The target is MazF, a toxin and transcriptional modulator of MazE, from Streptomycetaceae.

Target sequence: MTPLARGQVWRVQLATKTRAVVIVESDAALEALPGTAVCMMIDETEGAPDTVVTIPLAHPVRGAAVAVDLTALTDKRLRVGEFLGTVDAETMDRISAALRVTLDLT

Starting nanobody binder, numbered sequentially along its chain: EVQLVESGGGLVQPGGSLTLSCAASGFTGVFFVMAWYRQAPGKKRELVAGINSSGTTIYMDSVKGRFTISRDNAKNSVYLQMNSLRAEDTAVYYCAALPRGRLRRGDVEAYWGQGTLVTVSS

Every structure and outcome here is a computed prediction, not a laboratory measurement.

Q: In the binder's CDR2 loop, Thr56 rests against target Asp104 and hydrogen-bonds to it. How does changing threonine 56 to tyrosine alter the predicted interaction?

A: It is diminished. Tyr56 lies against target Arg100, Val101 and Thr106, but the binder shifts and its Asn52 loses a hydrogen bond to target Asp104. The ring is probably too bulky for the original fit.

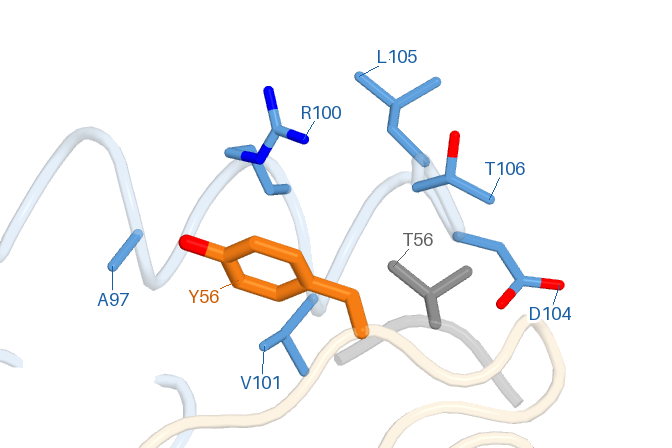
Threonine 56 (gray) to tyrosine (orange), with target residues including Arg100, Val101, Asp104 and Thr106 (blue). These views use one predicted model apiece and draw its polar contacts as dashes; only those that persist from model to model count as bonds in the text.

Q: Binder Phe32 touches target Val53, Asn52 hydrogen-bonds to target Val101 and Asp104, and Arg105 meets target Asp43, which Gly106 grazes. Is predicted binding preserved, improved or reduced after changing phenylalanine 32 to leucine, asparagine 52 to lysine, arginine 105 to threonine and glycine 106 to glutamine?

A: Greatly reduced, and the binder cannot be placed reliably. Losing Asn52's hydrogen bonds may contribute, but no substitution is isolated.

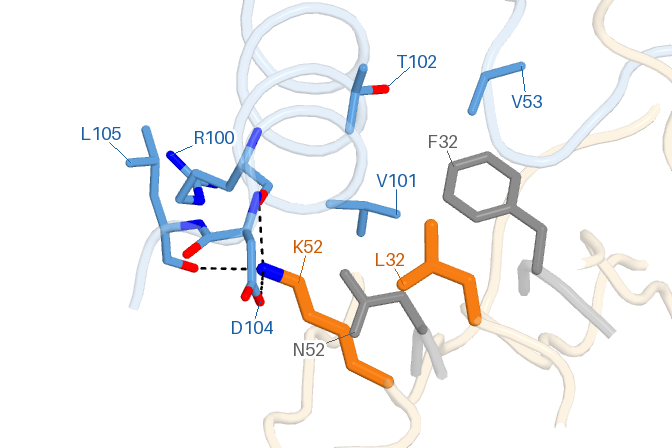
Asparagine 52 to lysine and phenylalanine 32 to leucine, with target Val53, Val101 and Asp104.

Q: Does changing only phenylalanine 32 to valine, where CDR1 leans on target Val53, weaken the predicted interaction?

A: Yes, severely. No dependable binding arrangement emerges, suggesting that a short hydrophobic side chain cannot replace the ring's reach and surface.

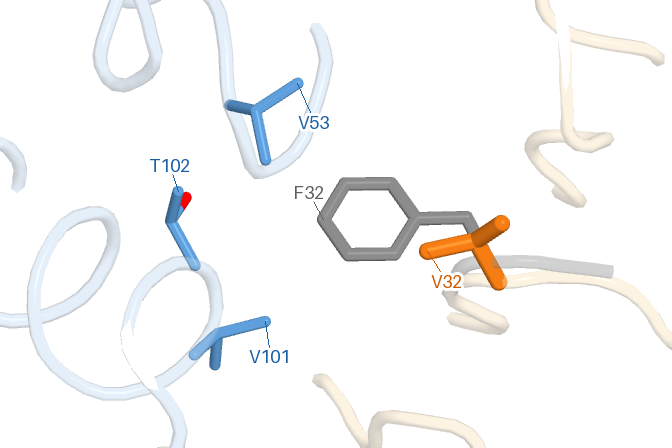
Phenylalanine 32 to valine, with target Val53, Val101 and Thr102.

Q: Binder Phe32 meets target Val53, Arg104 forms a salt bridge with target Asp69, and Gly106 and Ala110 skim the target. With phenylalanine 32 to threonine, arginine 104 to tyrosine, glycine 106 to arginine and alanine 110 to asparagine, is the candidate predicted to bind better than the running best?

A: No, far more poorly, and its placement is uncertain. Removing the ring might suffice to explain this, though the salt bridge's positive partner also goes.

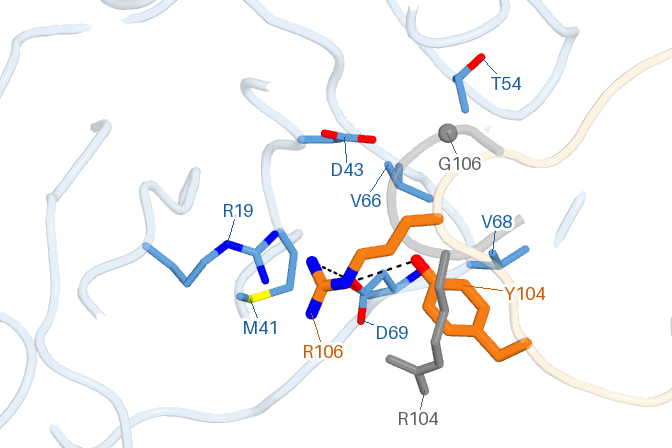
Glycine 106 to arginine and arginine 104 to tyrosine, with target Asp43, Val66 and Asp69.

Q: Tighter or looser predicted binding after threonine 56 to serine, at the binder's contact with target Asp104?

A: Looser. Serine keeps the hydrogen bond but loses the snug contact, so threonine's methyl group probably matters.

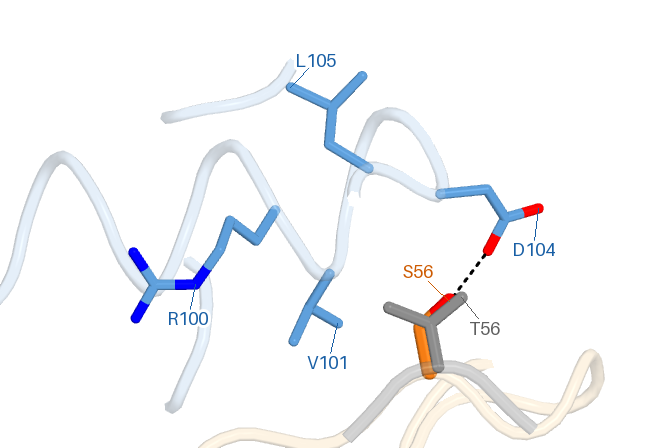
Threonine 56 to serine, with target Arg100, Val101 and Asp104.

Q: Binder Ile58 sits against target Ala97, Arg100 and Val101; Ser54 and Gly106 make glancing contacts, and Glu109 no lasting one. Does a candidate with serine 54 to threonine, isoleucine 58 to glutamate, glycine 106 to isoleucine and glutamate 109 to tryptophan retain, exceed or fall short of the running best's predicted binding?

A: It falls far short, with no trustworthy docking. One plausible cause among several is placing a charge against a largely nonpolar helix face.

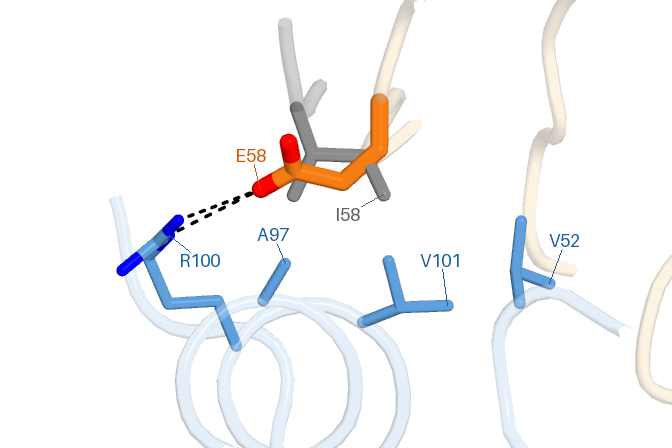
Isoleucine 58 to glutamate, with target Val52, Ala97, Arg100 and Val101.

Q: Binder Ser54 and Thr56 adjoin target Asp104, while Leu103 and Arg105 touch target Val68 and Asp43, respectively. How do serine 54 to arginine, threonine 56 to aspartate, leucine 103 to arginine and arginine 105 to tyrosine alter the predicted interaction?

A: It is sharply diminished, leaving no reliable contacts to inspect. Binder Asp56 might repel target Asp104, but the substitutions' effects cannot be separated.

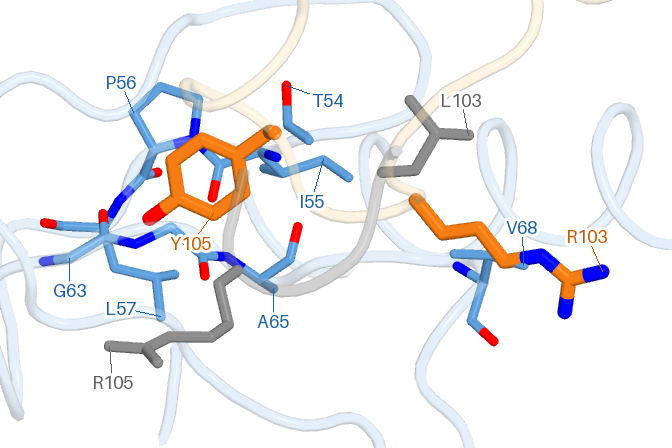
Arginine 105 to tyrosine and leucine 103 to arginine, overlaid on the earlier design's pose, with target Thr54, Pro56 and Val68.

Q: Is predicted binding preserved, improved or reduced after threonine 56 to isoleucine, which replaces the hydroxyl bonded to target Asp104?

A: Improved, and this becomes the running best. Ile56 nestles against target Arg100, Val101, Asp104, Leu105 and Thr106, while binder Thr57 gains a backbone hydrogen bond to target Arg100. A medium-sized hydrophobic group seems to fill space that serine leaves open, without tyrosine's bulk.

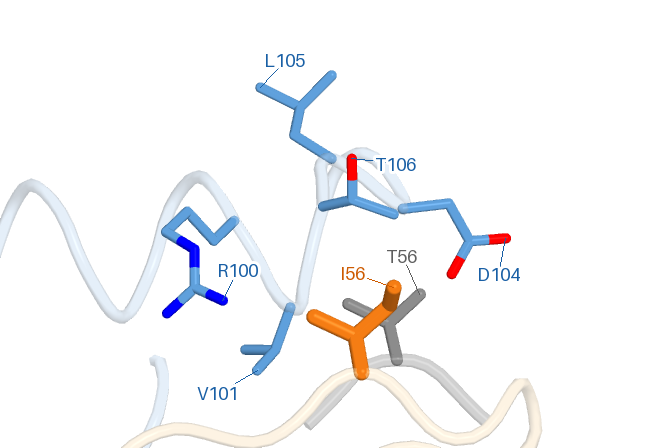
Threonine 56 to isoleucine, with target Arg100, Val101 and Asp104 through Thr106.

Q: Binder Val108 now touches target Thr54, while Ala35, Arg105 and Ala110 brush target Val52, Asp43 and Thr51, respectively. Do alanine 35 to methionine, arginine 105 to methionine, valine 108 to isoleucine and alanine 110 to glutamine weaken the predicted interaction?

A: No, it tightens, and all four carry forward. Met35 reaches target Thr51 and Val52, Ile108 meets target Pro49, and Met105 and Gln110 make only faint contact. Binder Tyr37 moves its hydrogen bond from the backbone of target Val52 to that of Asp50. Fuller coverage of this target loop may explain the joint gain.

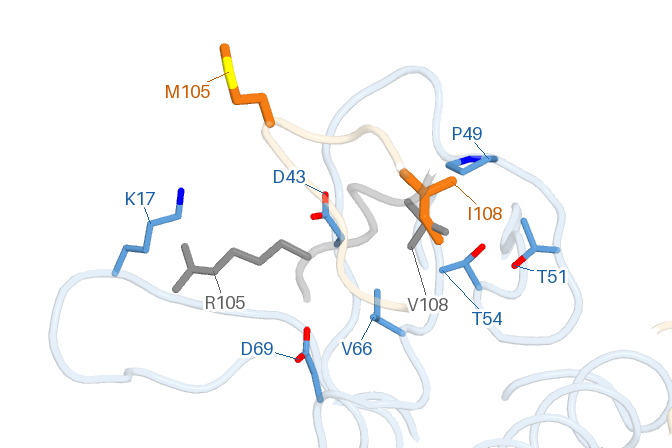
Valine 108 to isoleucine and arginine 105 to methionine, with target Asp43, Pro49 and Thr54.

Q: Binder Met35 and Leu98 both touch target Thr51, while Thr57 and Met105 graze target Arg100 and Thr45, respectively. Are methionine 35 to leucine, threonine 57 to aspartate, leucine 98 to serine and methionine 105 to threonine expected to make a better binder than the running best?

A: No, a much poorer one. Leu35 retains only target Val52, Ser98 makes no stable contact, and the binder shifts, losing Tyr37's hydrogen bond. Uncovering target Thr51 may be partly responsible.

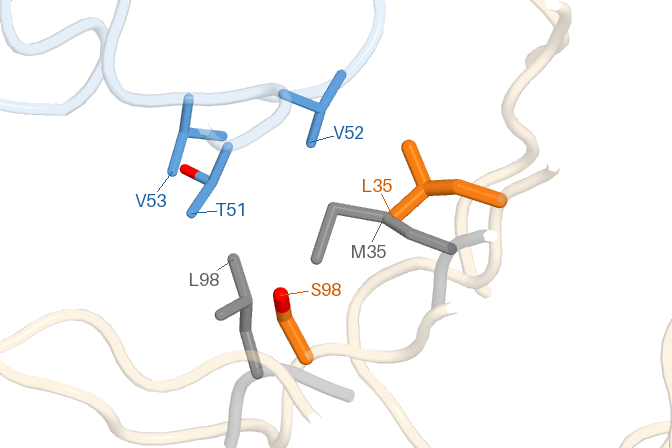
Methionine 35 to leucine and leucine 98 to serine, with target Thr51, Val52 and Val53.

Q: Tighter or looser predicted binding after isoleucine 108 to leucine, where CDR3 meets target Pro49?

A: Neither, really. Leucine keeps that contact, presumably because its size and chemistry are similar. The running best retains Ile108.

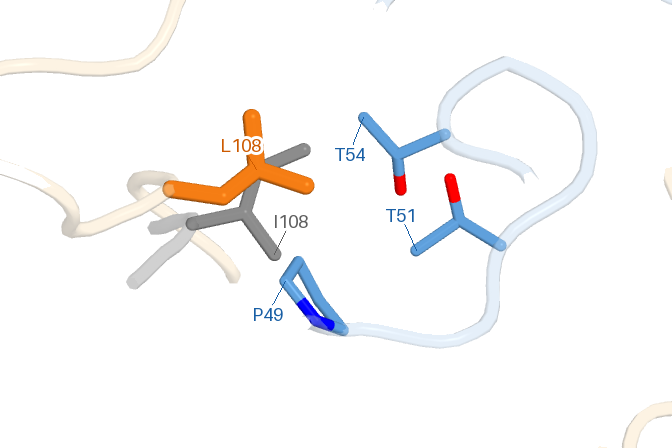
Isoleucine 108 to leucine, with target Pro49, Thr51 and Thr54.

Q: Binder Val33 and Met35 touch target Val52, Ile56 the target's C-terminal end, and Ile108 target Pro49. Determine whether a candidate with valine 33 to leucine, methionine 35 to alanine, isoleucine 56 to arginine and isoleucine 108 to leucine retains, exceeds or falls short of the running best's predicted binding.

A: It falls far short, although Arg56 forms a salt bridge with target Asp104 and hydrogen bonds to the nearby backbone. Position 56 loses its fit against target Arg100 and Val101, and Ala35 scarcely reaches target Val52. These losses may outweigh the polar gains.

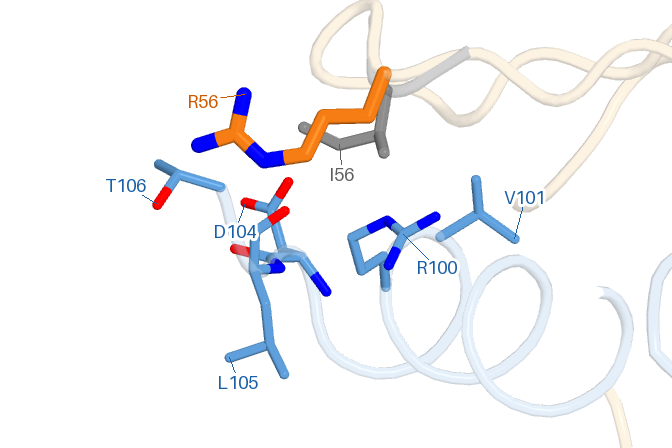
Isoleucine 56 to arginine, with target Arg100, Val101 and Asp104 through Thr106.

Q: In the running best, Ser54 hydrogen-bonds to target Asp104. How does serine 54 to tyrosine alter the predicted interaction?

A: It is diminished. Tyrosine lies against the aspartate without the hydrogen bond, apparently a poor exchange.

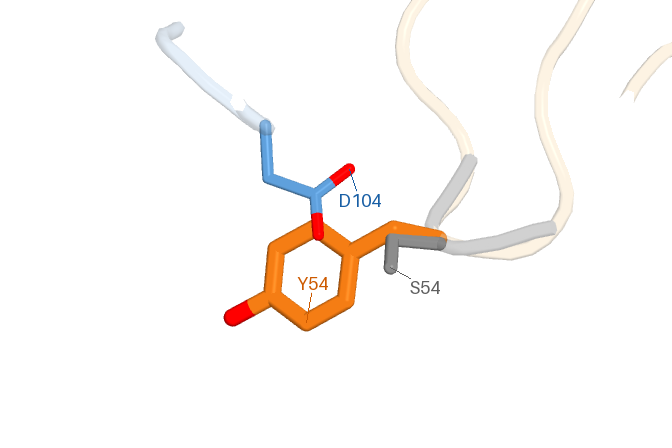
Serine 54 to tyrosine, with target Asp104.

Q: Is predicted binding preserved, improved or reduced after serine 54 to aspartate, at that same hydrogen bond?

A: Reduced. Binder Asp54 puts a negative charge beside target Asp104, probably replacing attraction with repulsion.

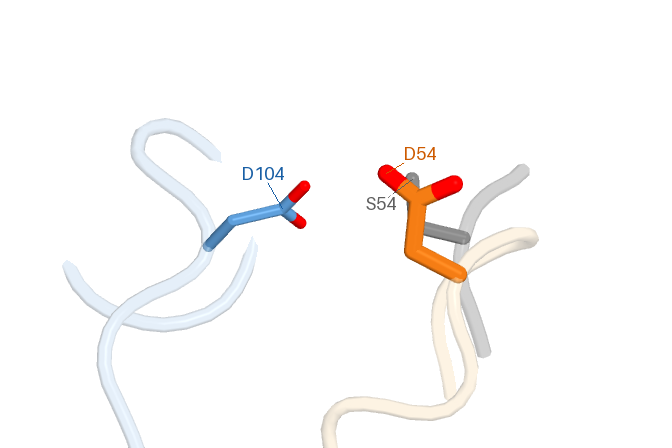
Serine 54 to aspartate, with target Asp104.

Q: Binder Ile56 contacts target Arg100, Val101, Asp104 and Thr106. Does isoleucine 56 to glycine weaken the predicted interaction?

A: Yes, drastically, and the binder's position becomes uncertain. Glycine probably empties the site and may also loosen CDR2.

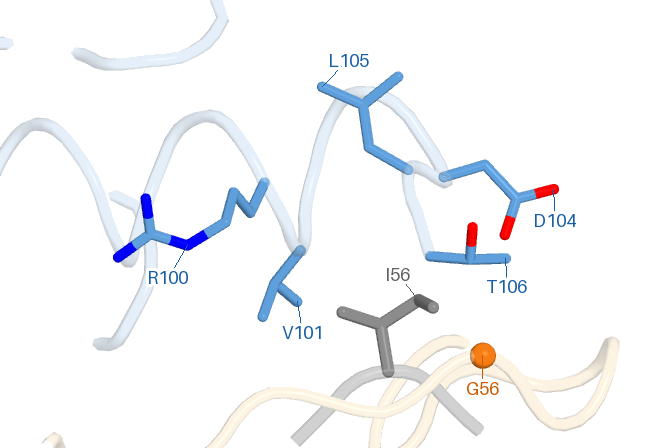
Isoleucine 56 to glycine, with target Arg100, Val101, Asp104 and Thr106.

Q: Binder Thr57 only brushes target Arg100. Is the threonine 57 to alanine candidate predicted to bind better than the running best?

A: No, they are on par, and Thr57 stays. Alanine makes the same faint contact, suggesting that this side chain contributes little.

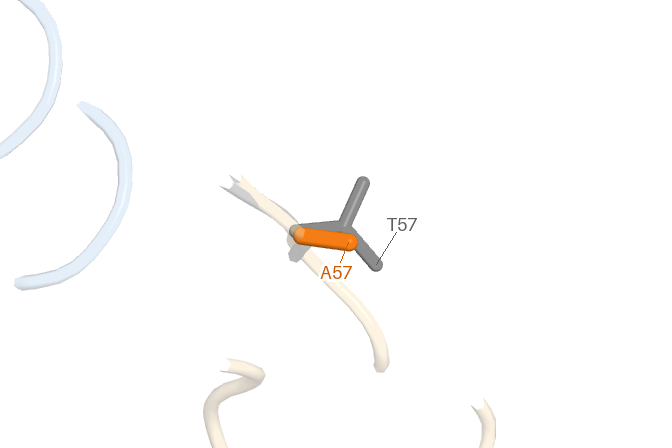
Threonine 57 to alanine, with no target residue near enough to draw.

Q: Binder Ile58 touches target Val52, Ala97 and Val101. Tighter or looser predicted binding after isoleucine 58 to methionine?

A: Tighter, and the substitution is kept. Met58 retains target Val52 and Ala97 and trades Val101 for Arg94. Its longer, flexible, uncharged side chain may follow the helix more comfortably.

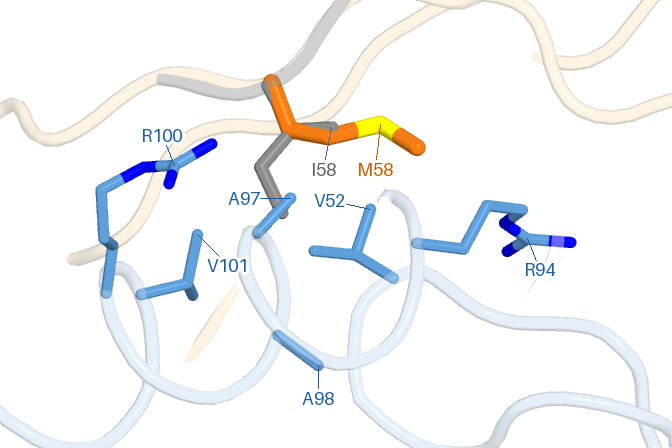
Isoleucine 58 to methionine, with target Val52, Arg94, Ala97 and Val101.

The best design overall carries the new residues Met35, Ile56, Met58, Met105, Ile108 and Gln110, and is predicted to bind far better than the starting nanobody.

Final sequence: EVQLVESGGGLVQPGGSLTLSCAASGFTGVFFVMMWYRQAPGKKRELVAGINSSGITMYMDSVKGRFTISRDNAKNSVYLQMNSLRAEDTAVYYCAALPRGRLRMGDIEQYWGQGTLVTVSS

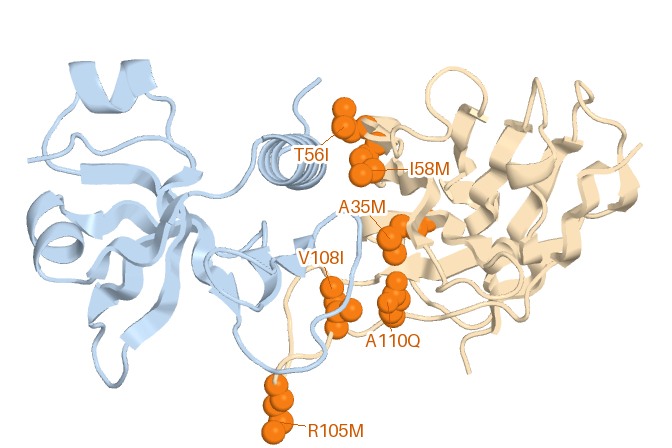
The final complex, with the target pale blue, the binder pale orange and the substituted side chains as orange spheres.

The predictions favor hydrophobic coverage of two target regions. Along the target's C-terminal helix and tail, they favor a medium-sized, branched side chain at binder position 56 and methionine at 58, with the small polar Asn52 and Ser54 hydrogen-bonding to target Asp104. Across the target loop from Pro49 to Val53, they favor the binder's aromatic Phe32, nonpolar Val33, Met35 and Leu47, isoleucine or leucine at 108, and a hydrogen bond from Tyr37. In the final model, binder Arg102 also pairs with target Asp69, and binder Leu103 lies among target Asp43, Pro49, Thr54 and Val66, though neither position is tested alone.

The predictions argue against shrinking binder Phe32, putting tiny or bulky residues at 56, and placing a large ring or negative charge at 54. Less directly, the combined substitutions caution against trading hydrophobic contact for charge at 56 or 58.